# Editing a Helical Minibinder Against a Type 11 Methyltransferase

The starting design was an 82-residue minibinder that laid two helices against its target, a type 11 methyltransferase (the sequence shown may be a single domain of it).

Target: MWNARYDRPDYLFGRDPAAFLVAQAGHIPDASRVLVVADGEGRNSVHLAGLGHEVTAFDAAPNAVDKARKLAAEKGVAVDFHEADIFAWDWAAAPVDAVVAIFIQFMGPGPRAEVFAGLDAALKPGGVLLLHGYAPRQVGYGTGGPPAEANMYELEMLRAAFPGYAVLHAADYDAEIDEGPGHSGRSGLIDFVARKPG

Starting binder: GRKYSAAEREAARQVMARLEARDYELIPELWYLRKRIRELEAAGSGSGGEIAALREAVRAVERERDELEEEYGRIQKEYIDN

Modelled complex:
């Protein structure tokens, strides 16, 4: 499904980083190794590379990865892009200083628990998790995201999923976003930025 | 130069939304089937018949997802991109 959605000349989610990432990237130490999960068309990975980070990114959709490579070339940055299934990614192979997972809510609780364990496994001790997505009320807004509340985030659930992490920023809020045709309009949003224990 | 009315484009978008919703339902089904295969392989038991049946089920789900993606792409190109 996603590869067909990306088969278009314009960027489905835009060419600019998520507002969340712009606001929260300062929690990532300078010149860090960063993994961007389900990167899509590269808007976030390219931004992080522009800040001087060593970025690895993956997405399962070959059309998305192709567009991400073009965006990196246009912006004059290097990103280590991979075409990969999130459920087959080798999370512990190359530990990173930060993991960025923005709008990766295409899964319910069972598959999500596997992916969240992967996010933890990818992080070095003391590493930073930047996690962002929709709250359950988003389903009623119709401005983006999957049609199932079970895929959505709540702060209590995120705190429980990452026990022992030091929460650096957490928010549950509505905002007007303009992040391409796929993420535009009034949105119910969850921010979760936390540091893995040392 | 538009080929279709606003109403026809909206009807196409509604079909595309139903295709997406179906695909979201198939994601956990595929994950559970693959998880079960992994569990049986790790156990090292004589479950070859069960694994083969599960692999066939995986291929069936994969085919349905491919069909949904193909139809989504066709509708997008015909009704939305034009």
């Amino acid at each position: 499904m996603w590869n067909a959605r990306y088969d278009r000349p314009d960027y489905l989610f835009g060419r600019d980083p998520a507002a969340f990432l712009v606001a929260q990237a300062g929690h990532i130490p300078d010149a860090s190794r960063v993994l961007v999960v389900a990167d899509g068309e590269g808007r976030n990975s390219v931004h992080l590379a522009g800040l001087g980070h060593e970025v690895t990114a993956f997405d399962a959709a070959p059309n998305a990865v192709d567009k991400a490579r073009k965006l990196a070339a246009e912006k004059g940055v290097a990103v280590d892009f991979h075409e990969a299934d999130i459920f087959a990614w080798d999370w512990a192979a190359a530990p990173v200083d930060a993991v960025v997972a923005i709008f990766i809510q295409f899964m319910g609780p069972g598959p999500r628990a596997e992916v969240f364990a992967g996010l933890d496994a990818a992080l070095k001790p003391g590493g930073v998790l930047l996690l962002h997505g929709y709250a359950p009320r988003q389903v009623g807004y119709g401005t983006g995201g999957p049609p199932a509340e079970a895929n959505m985030y709540e702060l209590e659930m995120l705190r429980a999923a990452f026990p022992g992490y030091a929460v650096l920023h957490a928010a549950d809020y509505d905002a007007e976003i303009d992040e391409g045709p796929g993420h535009s309009g009034r949105s119910g949003l969850i921010d979760f930025v936390a540091r893995k224990p040392g | 130069g538009r080929k279709y009315s606003a109403a026809e484009r909206e009807a196409a978008r509604q079909v595309m939304a139903r295709l997406e919703a179906r695909d979201y339902e198939l994601i956990p089904e595929l994950w559970y089937l693959r998880k079960r295969i992994r569990e049986l392989e790790a156990a090292g038991s004589g479950s070859g018949g069960e694994i083969a049946a599960l692999r066939e089920a995986v291929r069936a789900v994969e085919r349905e997802r491919d069909e949904l993606e193909e139809e989504y792409g066709r509708i997008q190109k015909e009704y939305i991109d034009n």

On the binder's first helix, Tyr24 rested against the target's Phe106, Pro146 and Pro147, and Ile27 also met that phenylalanine. Binder Trp31 lay against target Phe87, Gly110, Pro111 and Glu114, while binder Glu20 and Arg38 formed salt bridges with target Arg5 and Glu114, respectively. The second helix followed the target's N-terminal stretch, engaging it through binder Glu69, Tyr72, Gln76 and Lys77.

All structures and binding outcomes described here were computed, and none was measured. Each trial made an edit to the template, meaning the best design up to that point, and was compared with it.

## Trial 1: Leu68→Pro

Leu68, in the binder's second helix, only grazed target Met1. Proline here was expected to lower affinity, and the template was kept. The variant could not be placed on the target with confidence. Proline lacks the backbone amide hydrogen that a helix uses for hydrogen bonding, so it probably distorted this one.

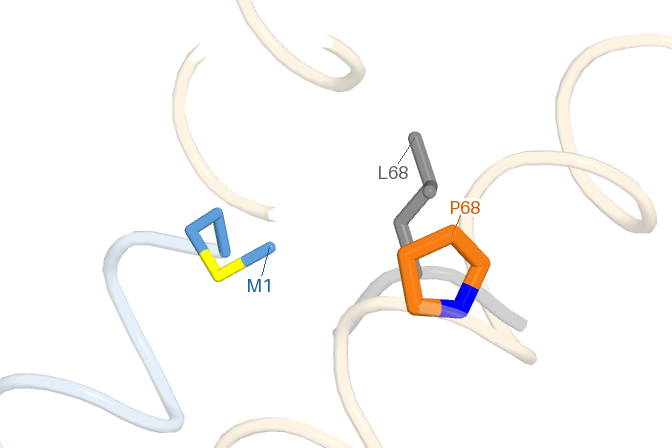
Binder Leu68→Pro beside target Met1, with the old side chain in gray, the new one in orange and the target in blue. Dashes in these pictures mark polar contacts in a single prediction; a bond that most other predictions lack is treated as absent in the text.

## Trial 2: Asp81→Leu

Asp81, near the end of the binder's second helix, had no lasting contact with the target. The leucine variant was predicted to bind far more tightly and became the template. Leu81 settled against target Arg8. Although arginine ends in a charge, its stem is hydrocarbon, and covering that stem with a nonpolar side chain may explain the gain.

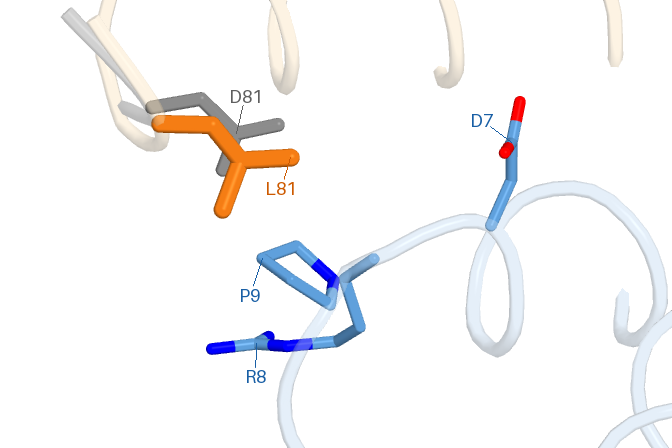
Binder Asp81→Leu with target Asp7, Arg8 and Pro9.

## Trial 3: Ala53→Glu

Binder Ala53 sat in the second helix, away from the target. The prediction put the glutamate variant level with the template, so it was not adopted. Glu53 made no contact either, and its charge was presumably too distant to matter.

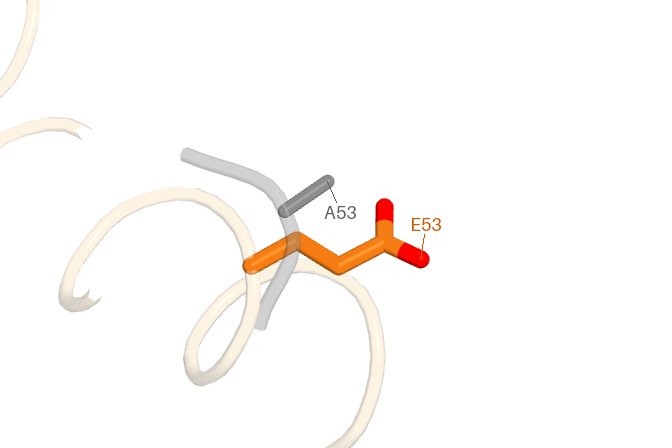
Binder Ala53→Glu, with no target residue near enough to draw.

## Trial 4: Tyr24→Val

Tyr24, in the binder's first helix, lay against the target's loop residues Phe106, Pro146 and Pro147. Valine was expected to lower affinity sharply and was set aside. Val24 gave up those contacts and merely brushed target Asn151. A short, branched side chain probably could not span the surface that the ring had covered.

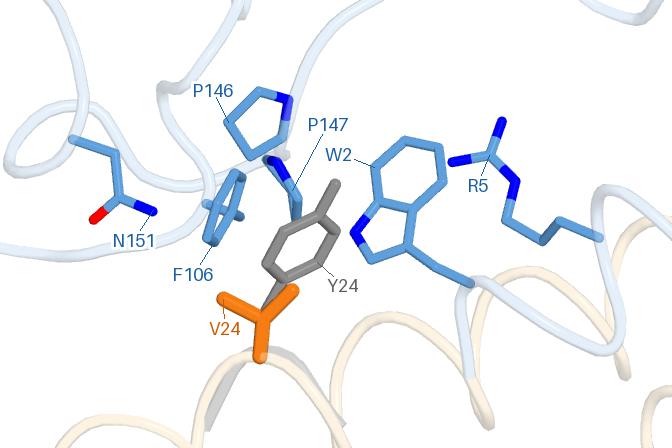
Binder Tyr24→Val with target residues including Phe106, Pro146, Pro147 and Asn151.

## Trial 5: Leu30→Asn

Binder Leu30, in the first helix, did not consistently touch the target. The asparagine variant was predicted to bind more tightly and was carried forward. Asn30 also stayed off the target, but binder Tyr24 now met target Trp2, and binder Ile27 met target Phe87. The benefit may have been indirect, through a small change in how the helix sat.

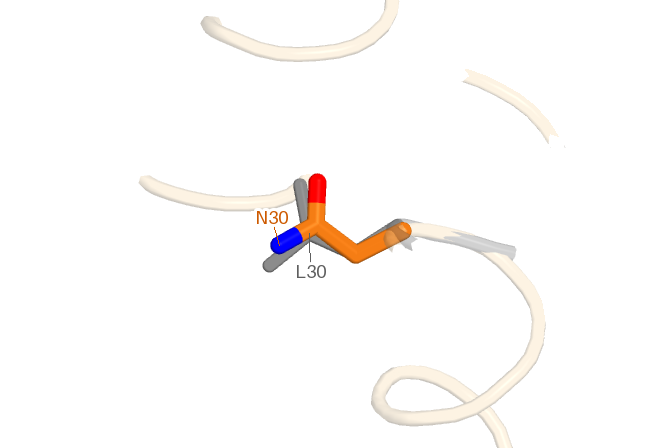
Binder Leu30→Asn, with no target residue close enough to appear.

## Trial 6: Tyr32→Trp

In the template, Tyr32 of the binder's first helix leaned on target Pro111. Tryptophan came out behind in the prediction and was dropped. Trp32 left the proline and only skimmed target Gly110, while binder Tyr24 lost target Trp2. The larger ring system may have fitted poorly at the start of this target helix.

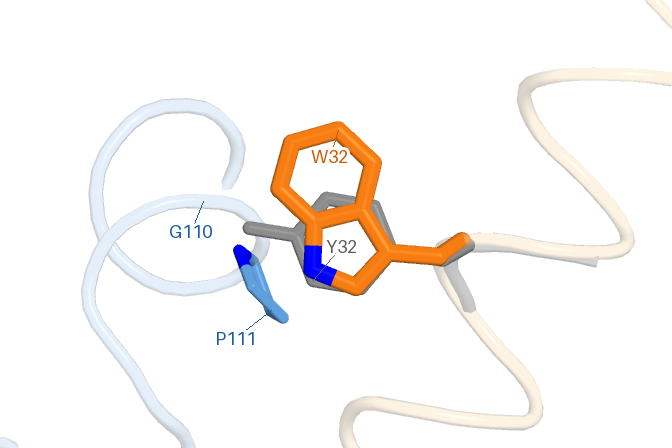
Binder Tyr32→Trp with target Gly110 and Pro111.

## Trial 7: Pro28→Asp

Binder Pro28, in the first helix, also rested on target Pro111. Aspartate was expected to raise affinity, and it joined the template. Asp28 formed a hydrogen bond to the backbone of target Gly108, although binder Tyr24 lost its contact with target Trp2. A carboxylate is a good partner for an exposed backbone amide in a loop, which probably helped, as may the removal of a proline from the helix.

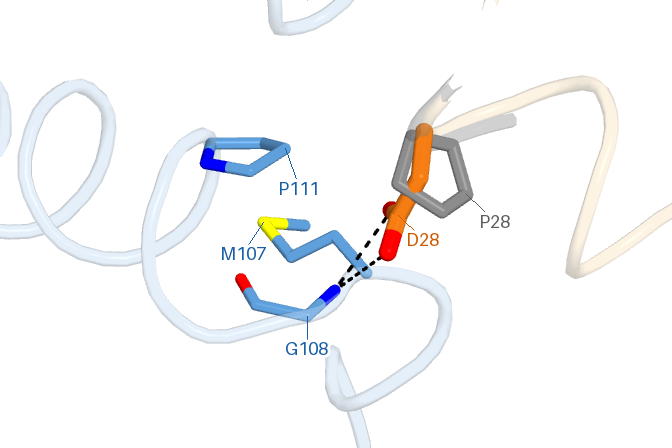
Binder Pro28→Asp with target Met107, Gly108 and Pro111.

## Trial 8: Leu68→Arg

Binder Leu68 still made only glancing contact with target Met1. The arginine variant was predicted to bind about as tightly as the template and was not kept. Arg68 touched that methionine just as lightly, and binder Gln76 gained a hydrogen bond to the backbone of target Asp7. Tolerance of arginine, which suits helices, suggested that proline had harmed the backbone and that leucine itself was dispensable.

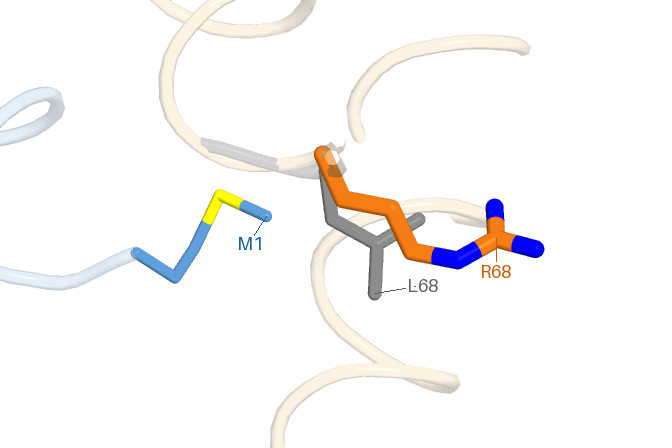
Binder Leu68→Arg beside target Met1.

## Trial 9: Tyr72→Phe

Tyr72, in the binder's second helix, covered target Met1, Ala4 and Arg5. Phenylalanine was computed to come out even, leaving the template unchanged. Phe72 kept the same partners, so the tyrosine hydroxyl appeared to add little.

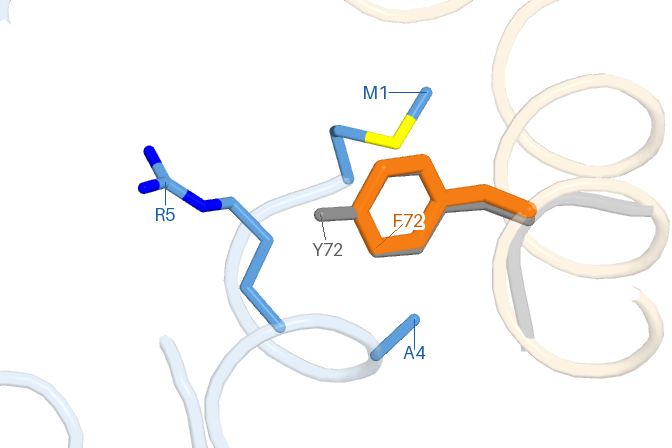
Binder Tyr72→Phe with target Met1, Ala4 and Arg5.

## Trial 10: Trp31→Leu

Trp31, in the binder's first helix, contacted target Phe87, Gly110, Pro111 and Glu114, and hydrogen-bonded to the glutamate. Leucine was expected to weaken binding greatly and was discarded. Leu31 retained only target Phe87 and Pro111, and binder Ile27 and Tyr32 lost their respective contacts with those residues. Being nonpolar was apparently not enough, since leucine has neither the broad face nor the hydrogen-bond donor of an indole.

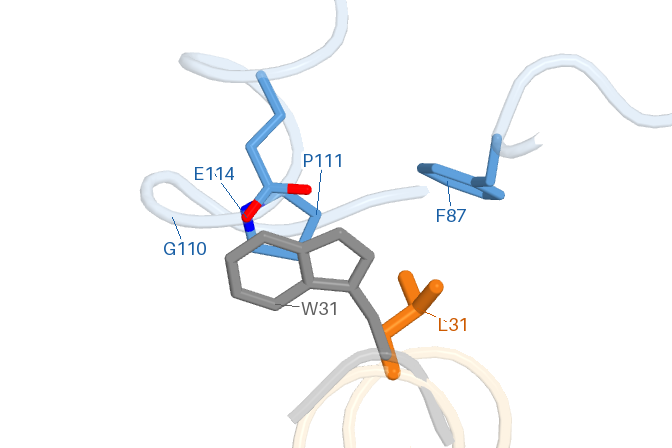
Binder Trp31→Leu with target Phe87, Gly110, Pro111 and Glu114.

## Trial 11: Arg38→Val

Binder Arg38, farther along the first helix, formed a salt bridge with target Glu114. The valine variant was modelled as binding about equally well, and the template stood. Val38 did not reach the target, but binder Lys35 took over the pairing with the glutamate, which may have offset the loss.

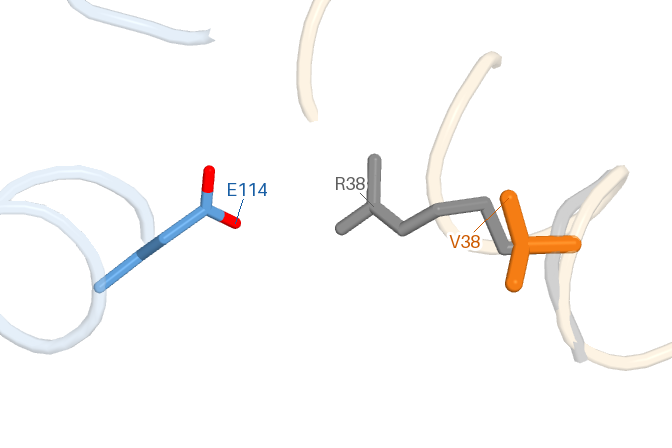
Binder Arg38→Val with target Glu114.

## Trial 12: Tyr24→Arg

Binder Tyr24 still spanned target Phe106, Pro146 and Pro147. Arginine was predicted to fall behind the template and was not retained. Arg24 reached the prolines but not the phenylalanine, and binder Tyr32 lost target Pro111. Its length probably preserved more packing than valine had, without fully replacing the aromatic ring.

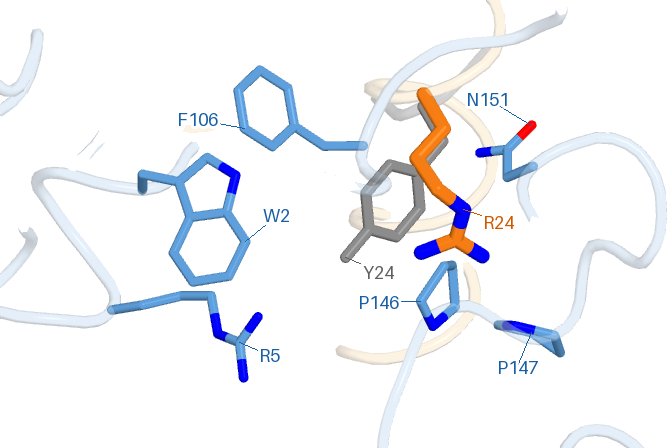
Binder Tyr24→Arg with target residues including Phe106, Pro146 and Pro147.

## Trial 13: Asp28→Ala

Binder Asp28 was hydrogen-bonded to the backbone of target Gly108. Alanine was expected to reduce affinity, so aspartate stayed. Ala28 had no persistent contact with the target. Because alanine is very comfortable in a helix, this suggested that aspartate contributed through its own side chain, beyond simply replacing proline.

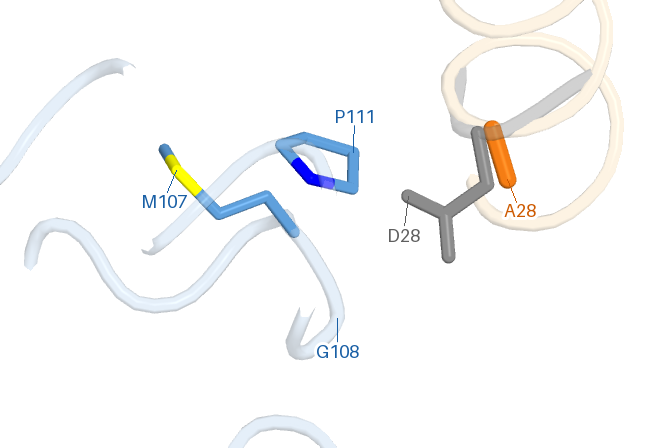
Binder Asp28→Ala with target Met107, Gly108 and Pro111.

## Trial 14: Arg38→Gly

This edit removed the binder side chain that paired with target Glu114. The glycine variant's predicted binding roughly matched the template's, and it was not taken up. Gly38 made no contact, while binder Gln76 gained a hydrogen bond to the backbone of target Asp7. No substitute salt bridge appeared this time, suggesting that the original contributed little, as is common for exposed ion pairs.

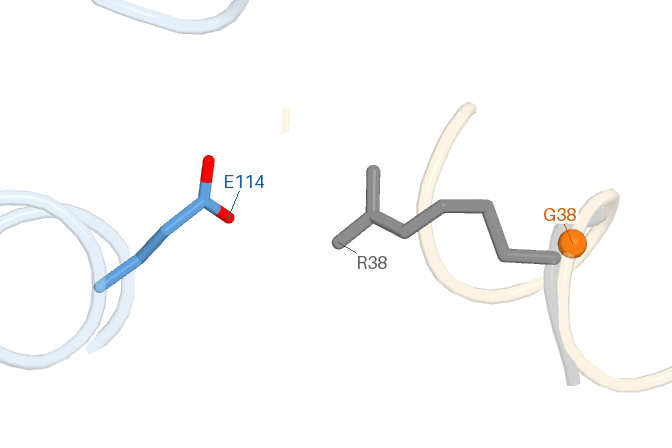
Binder Arg38→Gly with target Glu114.

## Trial 15: Tyr24→Lys

Lysine replaced the binder ring that lay across target Phe106, Pro146 and Pro147. In the prediction it trailed the template, which kept its tyrosine. Lys24 held target Phe106 and Pro146 but lost Pro147. As with arginine, a long, flexible, positively charged chain seemed only a partial substitute for a flat ring.

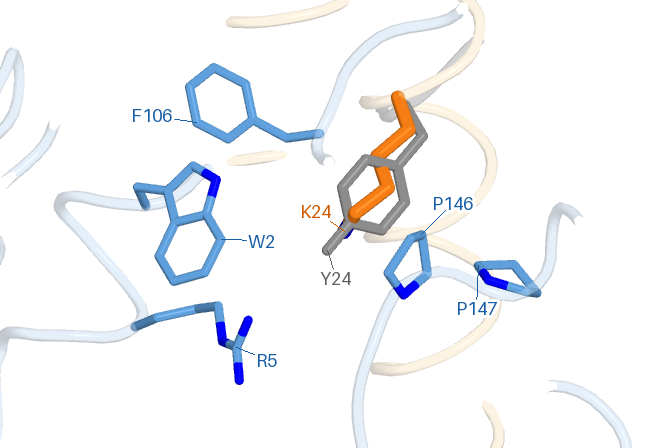
Binder Tyr24→Lys with target Trp2, Arg5, Phe106, Pro146 and Pro147.

## Trial 16: Gln76→Leu

Gln76, in the binder's second helix, hydrogen-bonded to the backbone of target Ala4. Leucine was expected to leave affinity about the same and was not carried forward. Leu76 lightly touched target Ala4, Arg5, Asp7 and Arg8. Either the hydrogen bond was worth little or these loose contacts made up for it.

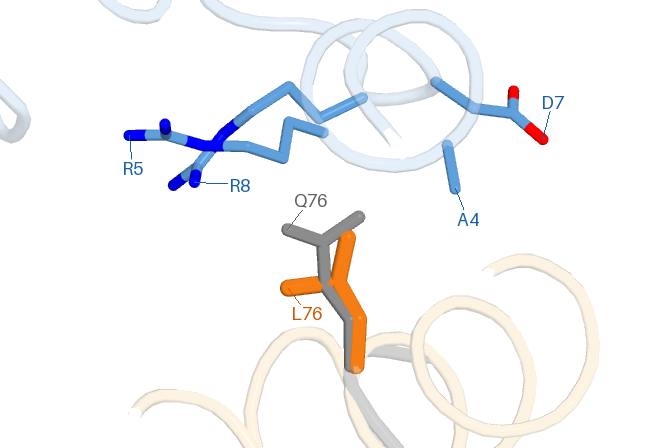
Binder Gln76→Leu with target Ala4, Arg5, Asp7 and Arg8.

## Trial 17: Tyr72→Asn

Binder Tyr72 lay over target Met1, Ala4 and Arg5. The asparagine variant was predicted to bind about as well as the template, which was retained. Asn72 kept only target Met1, and binder Gln76 added a hydrogen bond to the backbone of target Asp7. Despite its contacts, the ring did not appear to be essential.

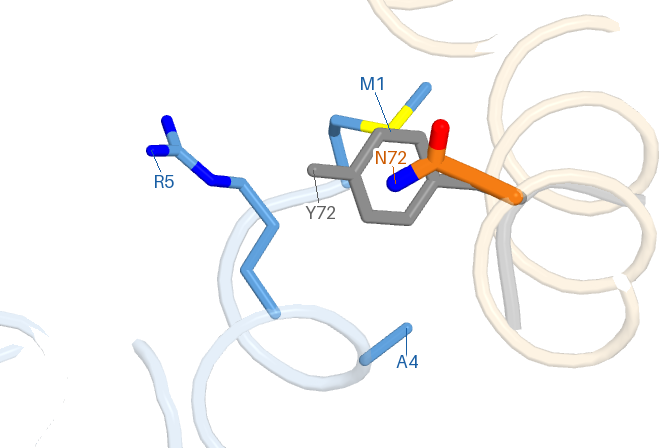
Binder Tyr72→Asn with target Met1, Ala4 and Arg5.

## Trial 18: Asp28→Arg

This edit reversed the charge of the binder residue bonded to the backbone of target Gly108. The variant was predicted to come out far behind the template and was rejected. Arg28 found no stable partner, and binder Tyr32 lost target Pro111. The penalty exceeded alanine's, so arginine's bulk or positive charge probably added to the cost of the missing hydrogen bond.

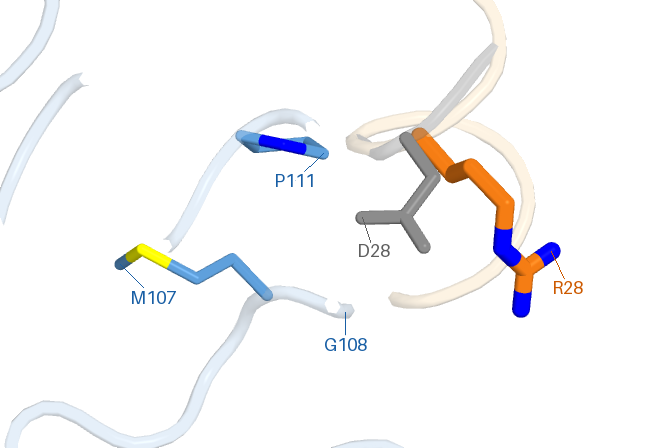
Binder Asp28→Arg with target Met107, Gly108 and Pro111.

## The final design: Pro28→Asp + Leu30→Asn + Asp81→Leu

The best design was the template established in trial 7. It was predicted to bind far more tightly than the starting design, and its interface was modelled with confidence.

Final binder: GRKYSAAEREAARQVMARLEARDYELIDENWYLRKRIRELEAAGSGSGGEIAALREAVRAVERERDELEEEYGRIQKEYILN

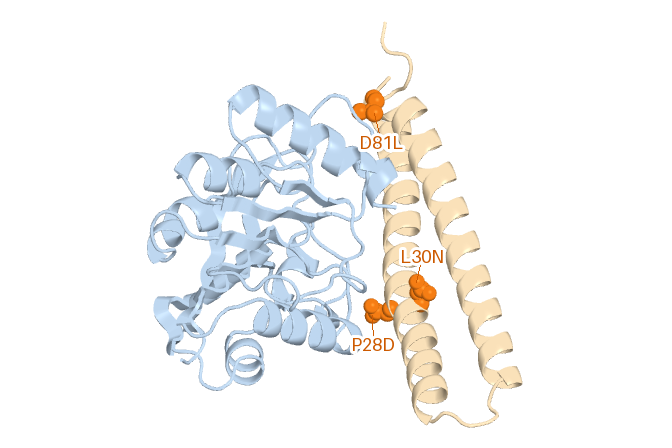
The final complex, with the target in pale blue, the binder in pale orange and the side chains from Pro28→Asp + Leu30→Asn + Asp81→Leu as orange spheres.

## What this target wants from a binder

The predictions favored an interface carried by binder positions 24, 28 and 31 on the first helix. Position 24 preferred tyrosine, whose ring spanned target Phe106, Pro146 and Pro147. Position 28 preferred aspartate, a short hydrogen-bond acceptor for the backbone of target Gly108. Position 31 preferred tryptophan, which covered target Phe87, Gly110 and Pro111 while bonding to target Glu114.

They also favored a nonpolar leucine at binder position 81 against target Arg8, the largest single gain, along with asparagine at 30, which seemed to act indirectly, and tyrosine over tryptophan at 32. Binder positions 38, 53, 72 and 76 tolerated the replacements tried without gaining from them.

The predictions weighed most heavily against valine at binder position 24, arginine at 28 and leucine at 31. They also discouraged long, positively charged side chains at 24, alanine at 28, and proline within the second helix at 68.